# Tuning a nanobody against a DUF427 protein

The target was a DUF427 domain-containing protein from Alphaproteobacteria.

Target sequence: MTEMAADPSSVPIYPAQSDMQPNARRLLVFVRAAGRVRALCEGETGADSQSALLVCELSHSRVYYFPREDVRLDLLVGVAQTSHCPRKGDASYFAFRAADGPVVAWSYEDPIEKAMPLGGYVAFYEDHVTLDIEG

Starting nanobody (numbered sequentially, not by an antibody scheme): QVQLQESGGGLVQPGGSLRLSCAASGTDLRIHLMGWYRQAPGKERELVASIDMFGGTNYAESVEGRFTISRDNVKNTLYLQMNSLKPEDTAMYYCRDLVKNSWGQGTQVTVSS

Predicted starting complex, target first:
């Protein structure tokens, strides 16, 4: 017996290892990570999650986003820099340990509706972290 | 080993236009947060415009509607199109890769009144 409790405005999140690809009618595709994903920076674990999202965007790399509760936010300092993406909303940026350092991470704190699954999640520039992906 | 080289500055009359270029090497402009900054004499550097890997942009309020940041991924070059220039836009303009925390040497823009 199955009751559909889906919100009509809900954005689908596909199972791990899905081959679903973005296209002109669906610019963002959200896929569950297959297993544990860690973001490792200078011997520190900056994020460690069993619930990361792989976000696929047309004409862009596939990017892992980490739930905020799985991120070592004490290692990150918000910077004044922002940007606006018409497809996702306003991005906030973070530096590692000190605000005058390099930008290492970003987040869409209040994304637009079609990007809602990544709200508050944190992604990292791989220039500064090594991703350890199980699965 | 990131190198950023600005060009395109110069002397221009109020209301004129300039296009600044920032040629990059040792970094991939497609995937980094990139920005243009400016510094007028006696003032701190300030952000003018930025662009992220997804094409998301931000502009200082003082330049919004007049300046446009863009990039050419084939040439690995960042641009700032500056229209309707005003004397208060006079400054040294710098390109920055915010992910690498690397700066160019700057190009002077002078808008004579």
């Amino acid at each position: 017996m199955t009751e559909m409790a889906a919100d009509p405005s809900s954005v689908p999140i596909y199972p791990a290892q899905s081959d679903m690809q973005p296209n002109a009618r669906r610019l963002l595709v959200f896929v569950r990570a297959a297993g544990r994903v860690r973001a490792l920076c200078e011997g520190e674990t900056g994020a460690d999650s069993q619930s990361a999202l792989l976000v696929c965007e047309l004409s862009h790399s596939r990017v892992y986003y980490f739930p905020r509760e799985d991120v070592r936010l004490d290692l990150l300092v918000g910077v004044a820099q922002t940007s606006h993406c018409p497809r996702k909303g306003d991005a906030s940026y973070f530096a590692f340990r000190a605000a005058d350092g390099p930008v290492v991470a970003w987040s869409y704190e209040d994304p637009i509706e079609k990007a809602m699954p990544l709200g508050g999640y944190v992604a990292f520039y791989e220039d500064h972290v090594t991703l350890d992906i199980e699965g | 080993q990131v190198q950023l080289q600005e060009s395109g500055g110069g002397l221009v009359q109020p209301g004129g236009s300039l296009r600044l270029s920032c040629a990059a090497s040792g970094t991939d402009l497609r995937i980094h947060l990139m920005g243009w900054y400016r510094q007028a004499p006696g003032k701190e550097r300030e952000l003018v415009a930025s662009i992220d890997m997804f094409g998301g942009t931000n502009y200082a309020e003082s330049v919004e509607g007049r300046f446009t940041i863009s990039r050419d991924n084939v040439k690995n070059t960042l641009y700032l199109q500056m229209n309707s220039l005003k004397p208060e836009d006079t400054a040294m303009y710098y390109c920055r890769d915010l992910v690498k925390n690397s700066w160019g040497q700057g190009t002077q823009v002078t808008v004579s009144s």

Every structure and every change in binding described here was computed rather than measured.

## Positions 53 and 54 in CDR2

Predicted binding improved with the first swap, Met53Gln. The binder's methionine had rested against target Trp106, whereas glutamine lay against target Tyr125 and hydrogen-bonded to it. Glutamine has a similar reach but ends in an amide, which probably suited a spot beside a tyrosine hydroxyl. Nearby, binder Asn58 gained a hydrogen bond to target Thr82. This mutant became the baseline.

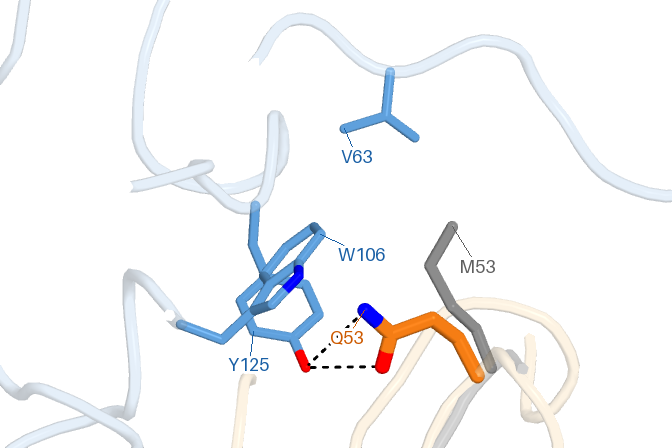
Met53Gln beside target Val63, Trp106 and Tyr125, with the old side chain in gray, the new one in orange and target residues in blue. Here and below, any dashes link polar atoms that lie close in one sampled model; the text follows the consensus of the predictions, so the two can differ.

I'd call Gln53Pro a heavy loser for predicted binding. Where glutamine had bonded to target Tyr125, there were no new contacts to inspect, because the mutant could not be placed reliably on the target. Proline lacks the side-chain amide and restricts the backbone, so it may have distorted CDR2. Gln53 stayed.

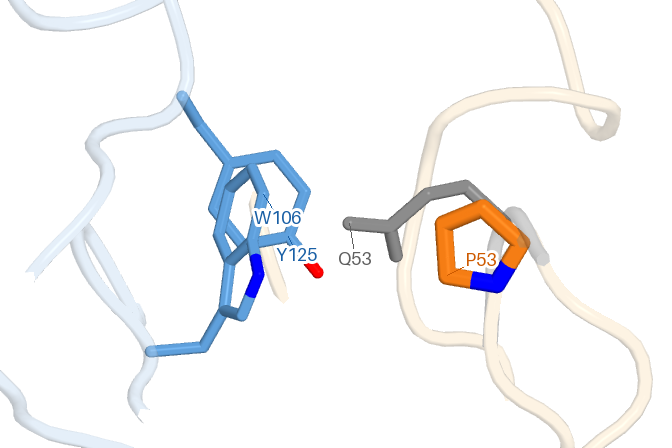
Gln53Pro with target Trp106 and Tyr125.

Phe54Asp came out roughly neutral for modelled affinity. The binder's phenylalanine had touched target Glu57, His60, Lys88 and Trp106. Aspartate kept the backbone hydrogen bond to target Arg87, formed a salt bridge with Lys88 and hydrogen-bonded to Tyr108, but it also brought a negative charge close to the target's Glu57. The new polar bonds seem to have about paid for that repulsion and the missing ring. The baseline kept Phe54.

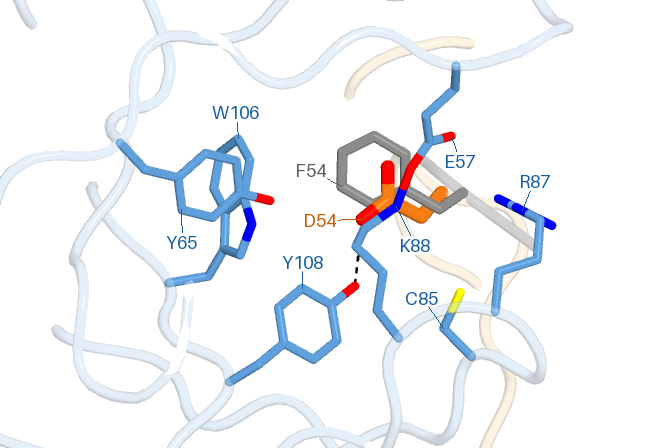
Phe54Asp among target Glu57, Arg87, Lys88, Trp106 and Tyr108.

## CDR3 and CDR1, near target Val103 and Tyr125

With Leu98Ile, binding was expected to be badly compromised. Both residues touched target Val103 and made a backbone hydrogen bond with it, but isoleucine lost leucine's contact with target Gln81. The hydrogen bonds from binder Tyr37 to target Gln81 and from binder Asn101 to the backbone of target Asp100 also disappeared, although binder Leu33 and Ser50 picked up contacts with Gln81. Isoleucine branches right next to the backbone, and that shape may have unsettled its neighbors. The swap was dropped.

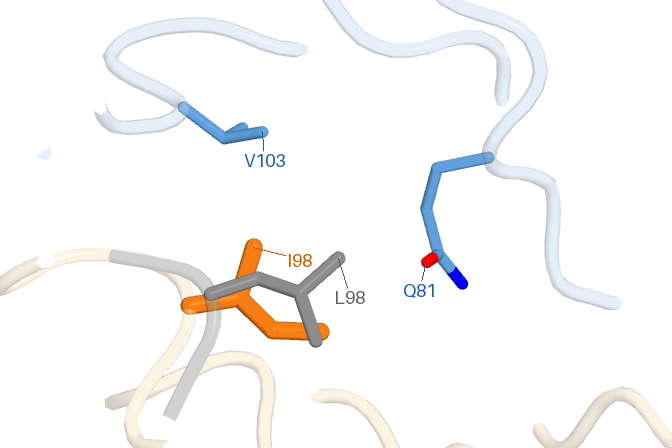
Leu98Ile with target Gln81 and Val103.

Ile31Gln, in CDR1, gave a better predicted binder than the baseline. The contacts did not explain why: both side chains only grazed target Tyr125, and elsewhere binder Leu33 and Phe54 lost touch with target Val103 and Glu57, respectively. A polar amide may simply be more comfortable than a hydrocarbon at the rim of an interface. The baseline now carried Ile31Gln/Met53Gln.

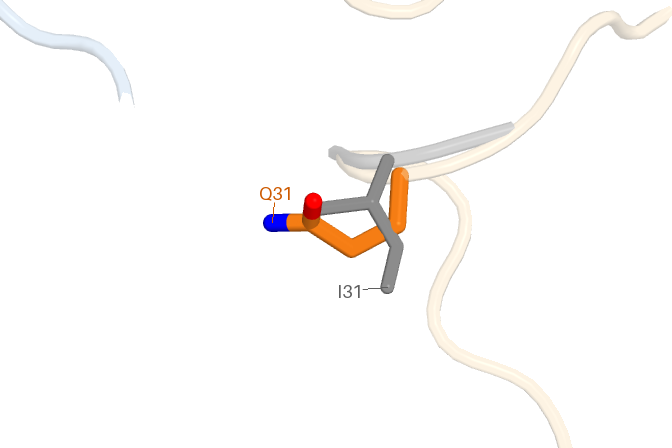
Ile31Gln, with no target residue near enough to be drawn.

Following Val99Ile, the nanobody was predicted to bind more weakly. Valine had sat against target Tyr125 and Asp127, with its backbone hydrogen-bonded to target His128. Isoleucine kept all of that and also reached target Val103, while binder Asp52 and Asn101 lost their close fit against target Ser83 and Gly101. The extra carbon may have been slightly too much for a snug site, so the added contact brought no net benefit. Val99 stayed.

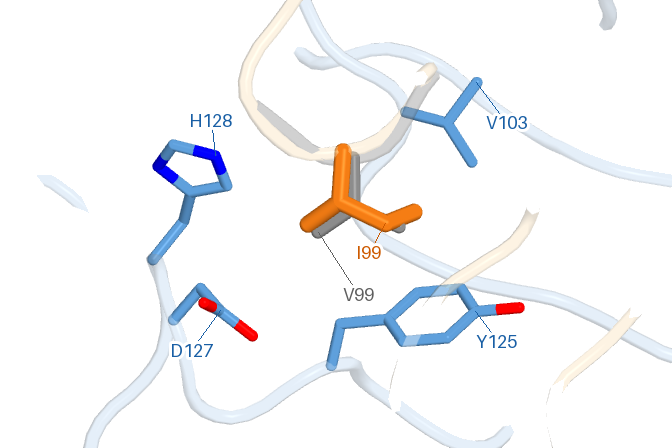
Val99Ile among target Val103, Tyr125, Asp127 and His128.

## Around target Lys88, Gln81 and Asp127

Computed binding fell sharply after Phe54Leu. Leucine still touched target His60 and Lys88 and kept the backbone bond to Arg87, but it no longer reached target Trp106. Aspartate had given up that contact too, without a net penalty, but had gained a salt bridge and a hydrogen bond. The likely lesson is that losing the aromatic ring required compensation, and leucine offered none. Phe54 was retained.

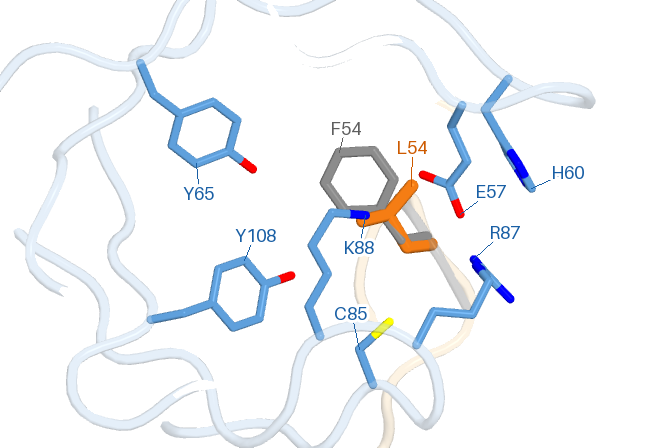
Phe54Leu with target Glu57, His60, Arg87, Lys88 and Tyr108.

On the predictions, I'd count Arg96Tyr as a large loss. This CDR3 arginine had only brushed target Gln81 and Gly101, and tyrosine found no lasting contact at all. Yet the whole binder shifted, breaking the hydrogen bonds from its Tyr37 and Ser50 to target Gln81 and Thr82 and separating its Phe54 from target His60. Arg96 perhaps supported the shape of the binding surface, and it stayed in the baseline.

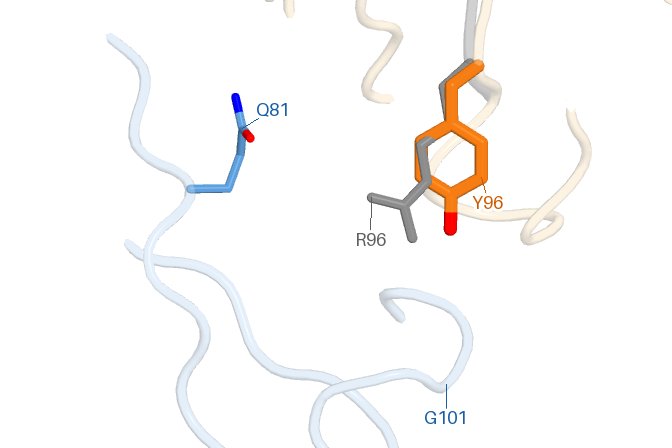
Arg96Tyr near target Gln81 and Gly101.

His32Asn was a strongly affinity-reducing swap in the models. The CDR1 histidine had leaned on target Asp127 and hydrogen-bonded to it, while asparagine made only glancing contact with that residue and target Tyr125. Asparagine can donate a hydrogen bond too, but it apparently lacked the reach or the flat ring needed to engage this carboxylate. His32 was kept.

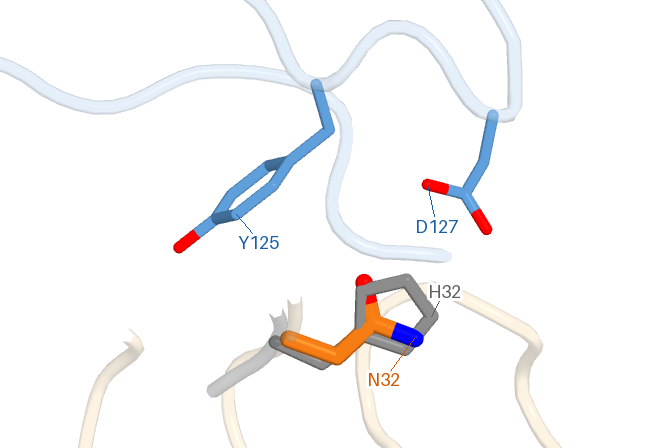
His32Asn beside target Tyr125 and Asp127.

## Position 53 and the middle of CDR3

Undoing the first swap with Gln53Met was expected to weaken binding. The hydrogen bond and close contact with target Tyr125 vanished, leaving methionine only skimming that tyrosine and target Trp106. Binder Phe54 regained its contact with target Glu57, which was evidently not enough. The preference for glutamine thus held with either residue at binder position 31, and Gln53 remained.

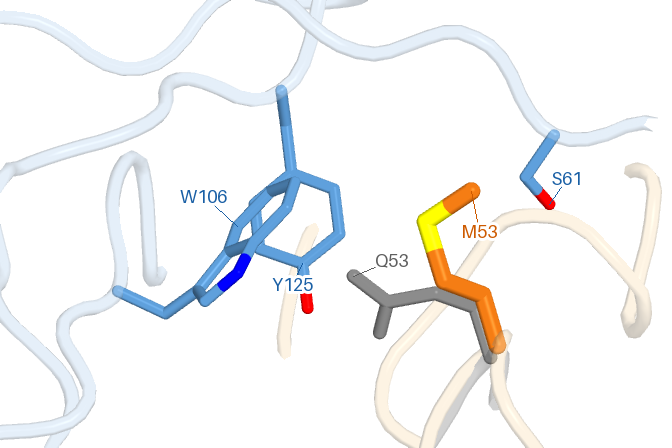
Gln53Met with target Ser61, Trp106 and Tyr125.

Leu98Pro produced a stronger predicted binder than the baseline. Like leucine, proline touched target Val103 and made a backbone hydrogen bond with it, which it can do through its carbonyl despite having no backbone NH. It gave up leucine's contact with target Gln81, and other binder residues stepped in: Leu33 settled against Gln81, and the Met34 backbone hydrogen-bonded to it. The Leu33 backbone also gained a bond to target Tyr125.

Isoleucine had lost the same Gln81 contact, so that loss alone could not decide the outcome. Proline's compact ring plausibly steadied CDR3 while letting CDR1 approach the target. The baseline became Ile31Gln/Met53Gln/Leu98Pro.

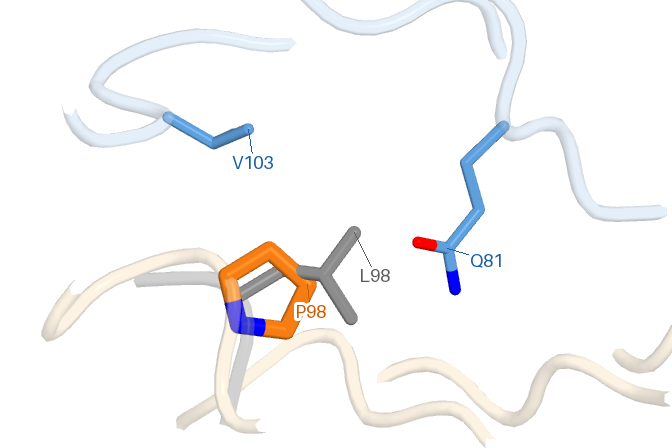
Leu98Pro with target Gln81 and Val103.

After Val99Ala, the modelled nanobody bound far more weakly. The backbone bond to target His128 survived, but alanine's lone methyl group could not replace valine's contacts with target Tyr125 and Asp127. Binder His32 gained a contact with Tyr125 without rescuing the mutant. The smaller side chain probably left a gap, and the swap was discarded.

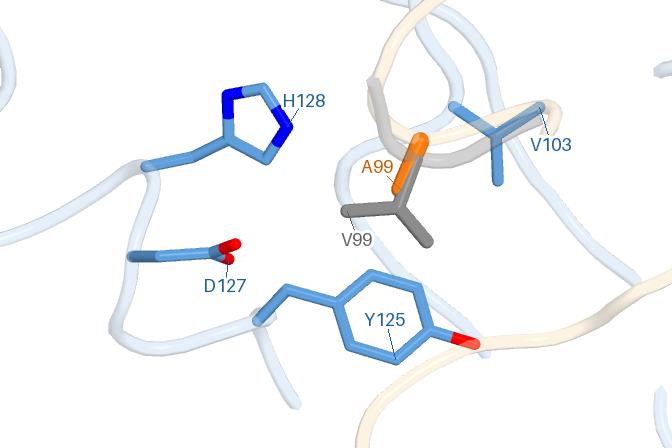
Val99Ala among target Val103, Tyr125, Asp127 and His128.

## Position 57, alongside target His84

Predicted binding was essentially unchanged by Thr57Leu. The binder's threonine had met the target through a backbone-to-backbone hydrogen bond with His84, which lies in a strand, and leucine made the same bond. Next door, binder Asn58 regained close contact with target Thr82, to no clear benefit. The baseline kept Thr57.

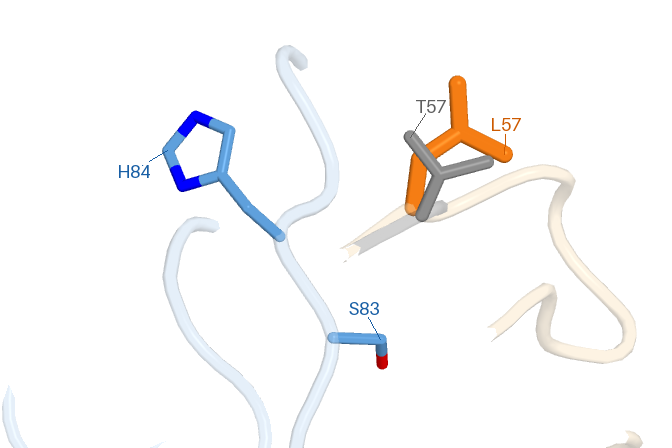
Thr57Leu alongside target Ser83 and His84.

I'd call Thr57Ser neutral for predicted binding as well. The backbone bond to target His84 persisted, and no other contacts changed. With a larger hydrophobic residue and a smaller polar one both tolerated, this position appeared to contribute mainly through its main chain. Threonine again stayed.

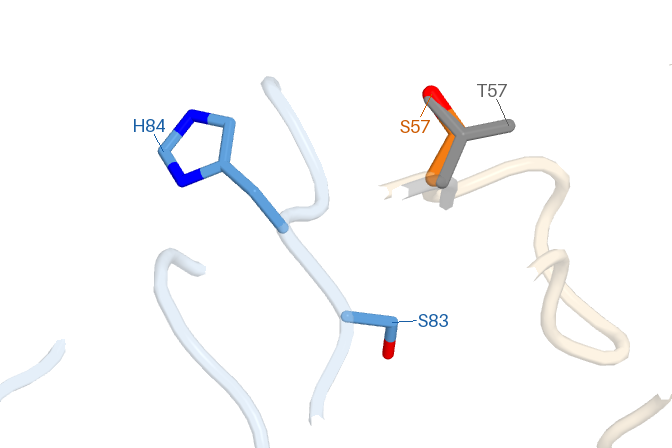
Thr57Ser alongside target Ser83 and His84.

## Facing target Tyr125, Gln81 and Val103

Val99Asn greatly reduced the computed affinity. Asparagine preserved the contact with target Tyr125 and the backbone bond to His128, and it even added a hydrogen bond to the backbone of target Val103. However, it lost valine's contact with target Asp127, and binder Leu33 lost its backbone bond to Tyr125. Together with the alanine and isoleucine mutants, this suggested a site suited to a nonpolar side chain of just valine's size. Val99 remained.

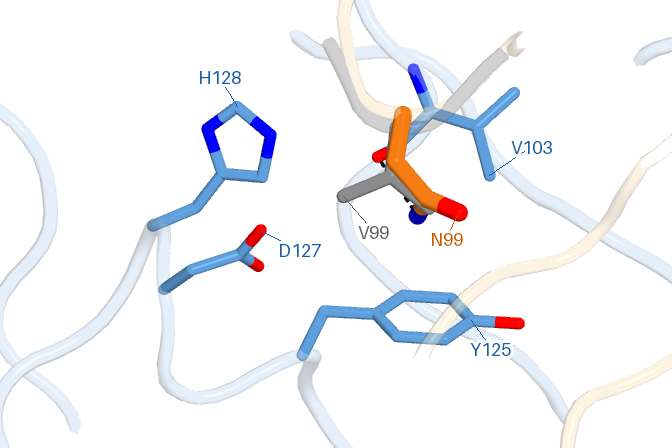
Val99Asn among target Val103, Tyr125, Asp127 and His128.

With Ser50Tyr, in CDR2, binding was expected to suffer badly. Serine had nestled against target Gln81 and hydrogen-bonded both to it and to the backbone of target Thr82. Tyrosine held on to Gln81 but lost the Thr82 bond, and binder Met34 and Leu47 lost their own links to Gln81. The bulky ring carries its hydroxyl much farther out and probably crowded the residues gathered there. The baseline kept Ser50.

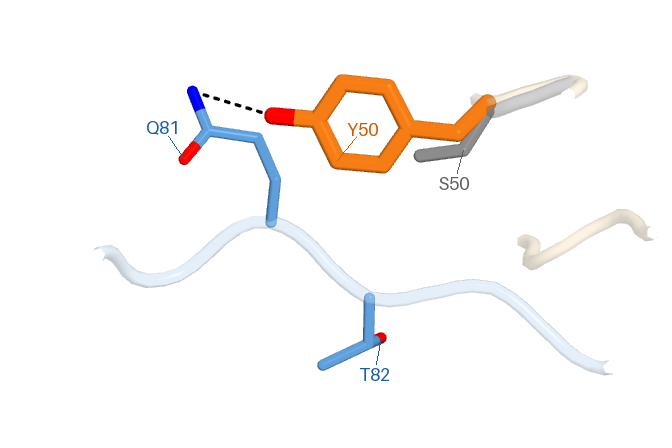
Ser50Tyr with target Gln81 and Thr82.

Pro98Trp made a much poorer predicted binder than the baseline. Tryptophan retained proline's interactions with target Val103 and also reached target Gln81. In exchange, the backbone bonds from binder Leu33 to target Tyr125 and from binder Met34 to Gln81 disappeared, as did binder Leu47's contact with Gln81. Those bonds had arrived with proline, so the large indole may have filled the room CDR1 needed. The swap was not kept.

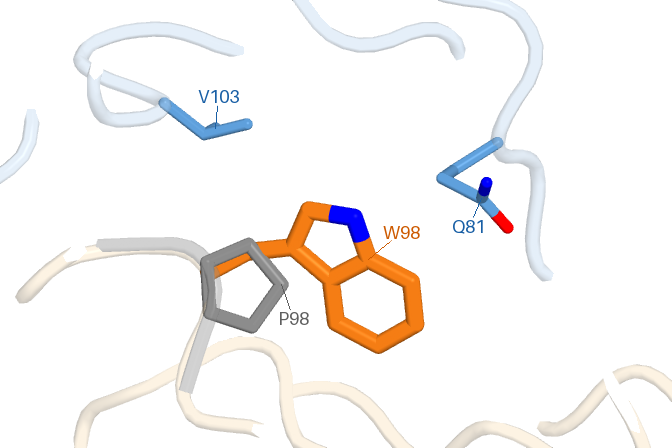
Pro98Trp with target Gln81 and Val103.

Following Pro98Ile, the nanobody was predicted to bind far more weakly. Isoleucine still touched target Val103 but lost the backbone bond to it. The bonds from binder Leu33 to target Tyr125 and from binder Met34 and Tyr37 to target Gln81 went too. Isoleucine had now fared badly against both leucine and proline, supporting the idea that branching next to the backbone fitted poorly here. Pro98 stayed.

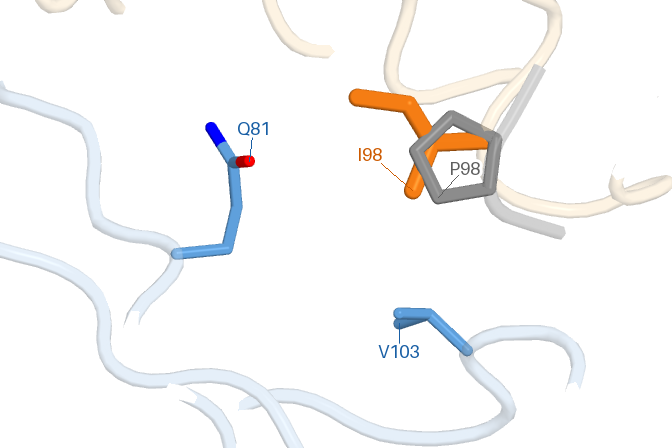
Pro98Ile with target Gln81 and Val103.

## The interface as a whole

The best design was Ile31Gln/Met53Gln/Leu98Pro. It was predicted to bind far better than the starting nanobody, and its interface was modelled with confidence.

Final sequence: QVQLQESGGGLVQPGGSLRLSCAASGTDLRQHLMGWYRQAPGKERELVASIDQFGGTNYAESVEGRFTISRDNVKNTLYLQMNSLKPEDTAMYYCRDPVKNSWGQGTQVTVSS

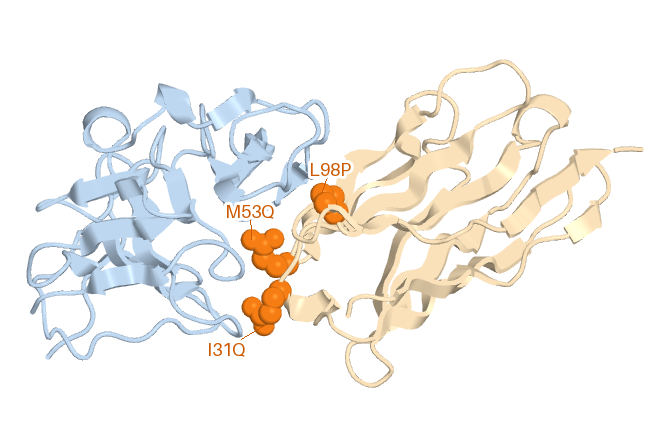
The final complex, with the target in pale blue, the binder in pale orange and the side chains of Ile31Gln/Met53Gln/Leu98Pro as orange spheres.

Around target Tyr125 and Asp127, the predictions favored well-placed polar groups beside a closely fitted nonpolar one. In the binder, that meant histidine at 32 to bond with the aspartate, glutamine at 53 to bond with the tyrosine, and valine at 99 to lie against both. Binder Lys100 added a salt bridge to Asp127, though it was never varied.

Around target Gln81 and Val103, they favored compact side chains. Serine at binder position 50 and proline at 98 appeared to leave room for the binder's Leu33, Met34, Tyr37 and Leu47 to gather around the glutamine. Near target Lys88 and Trp106, binder position 54 did about equally well with phenylalanine's ring or aspartate's polar bonds. Binder Asp52, also never varied, hydrogen-bonded to target Ser83 and Tyr93. Elsewhere on the binder, position 57 tolerated each side chain tried, glutamine was preferred to isoleucine at 31, and Arg96 was worth keeping despite its faint contacts.

The predictions argued against bulk at binder position 50, proline or methionine at 53, leucine at 54, asparagine at 32, tyrosine at 96, isoleucine or tryptophan at 98, and a smaller, larger or polar replacement for Val99. Several of those swaps gained a contact of their own while their neighbors lost others, so a swap against this target is best judged by what happens across the whole modelled interface.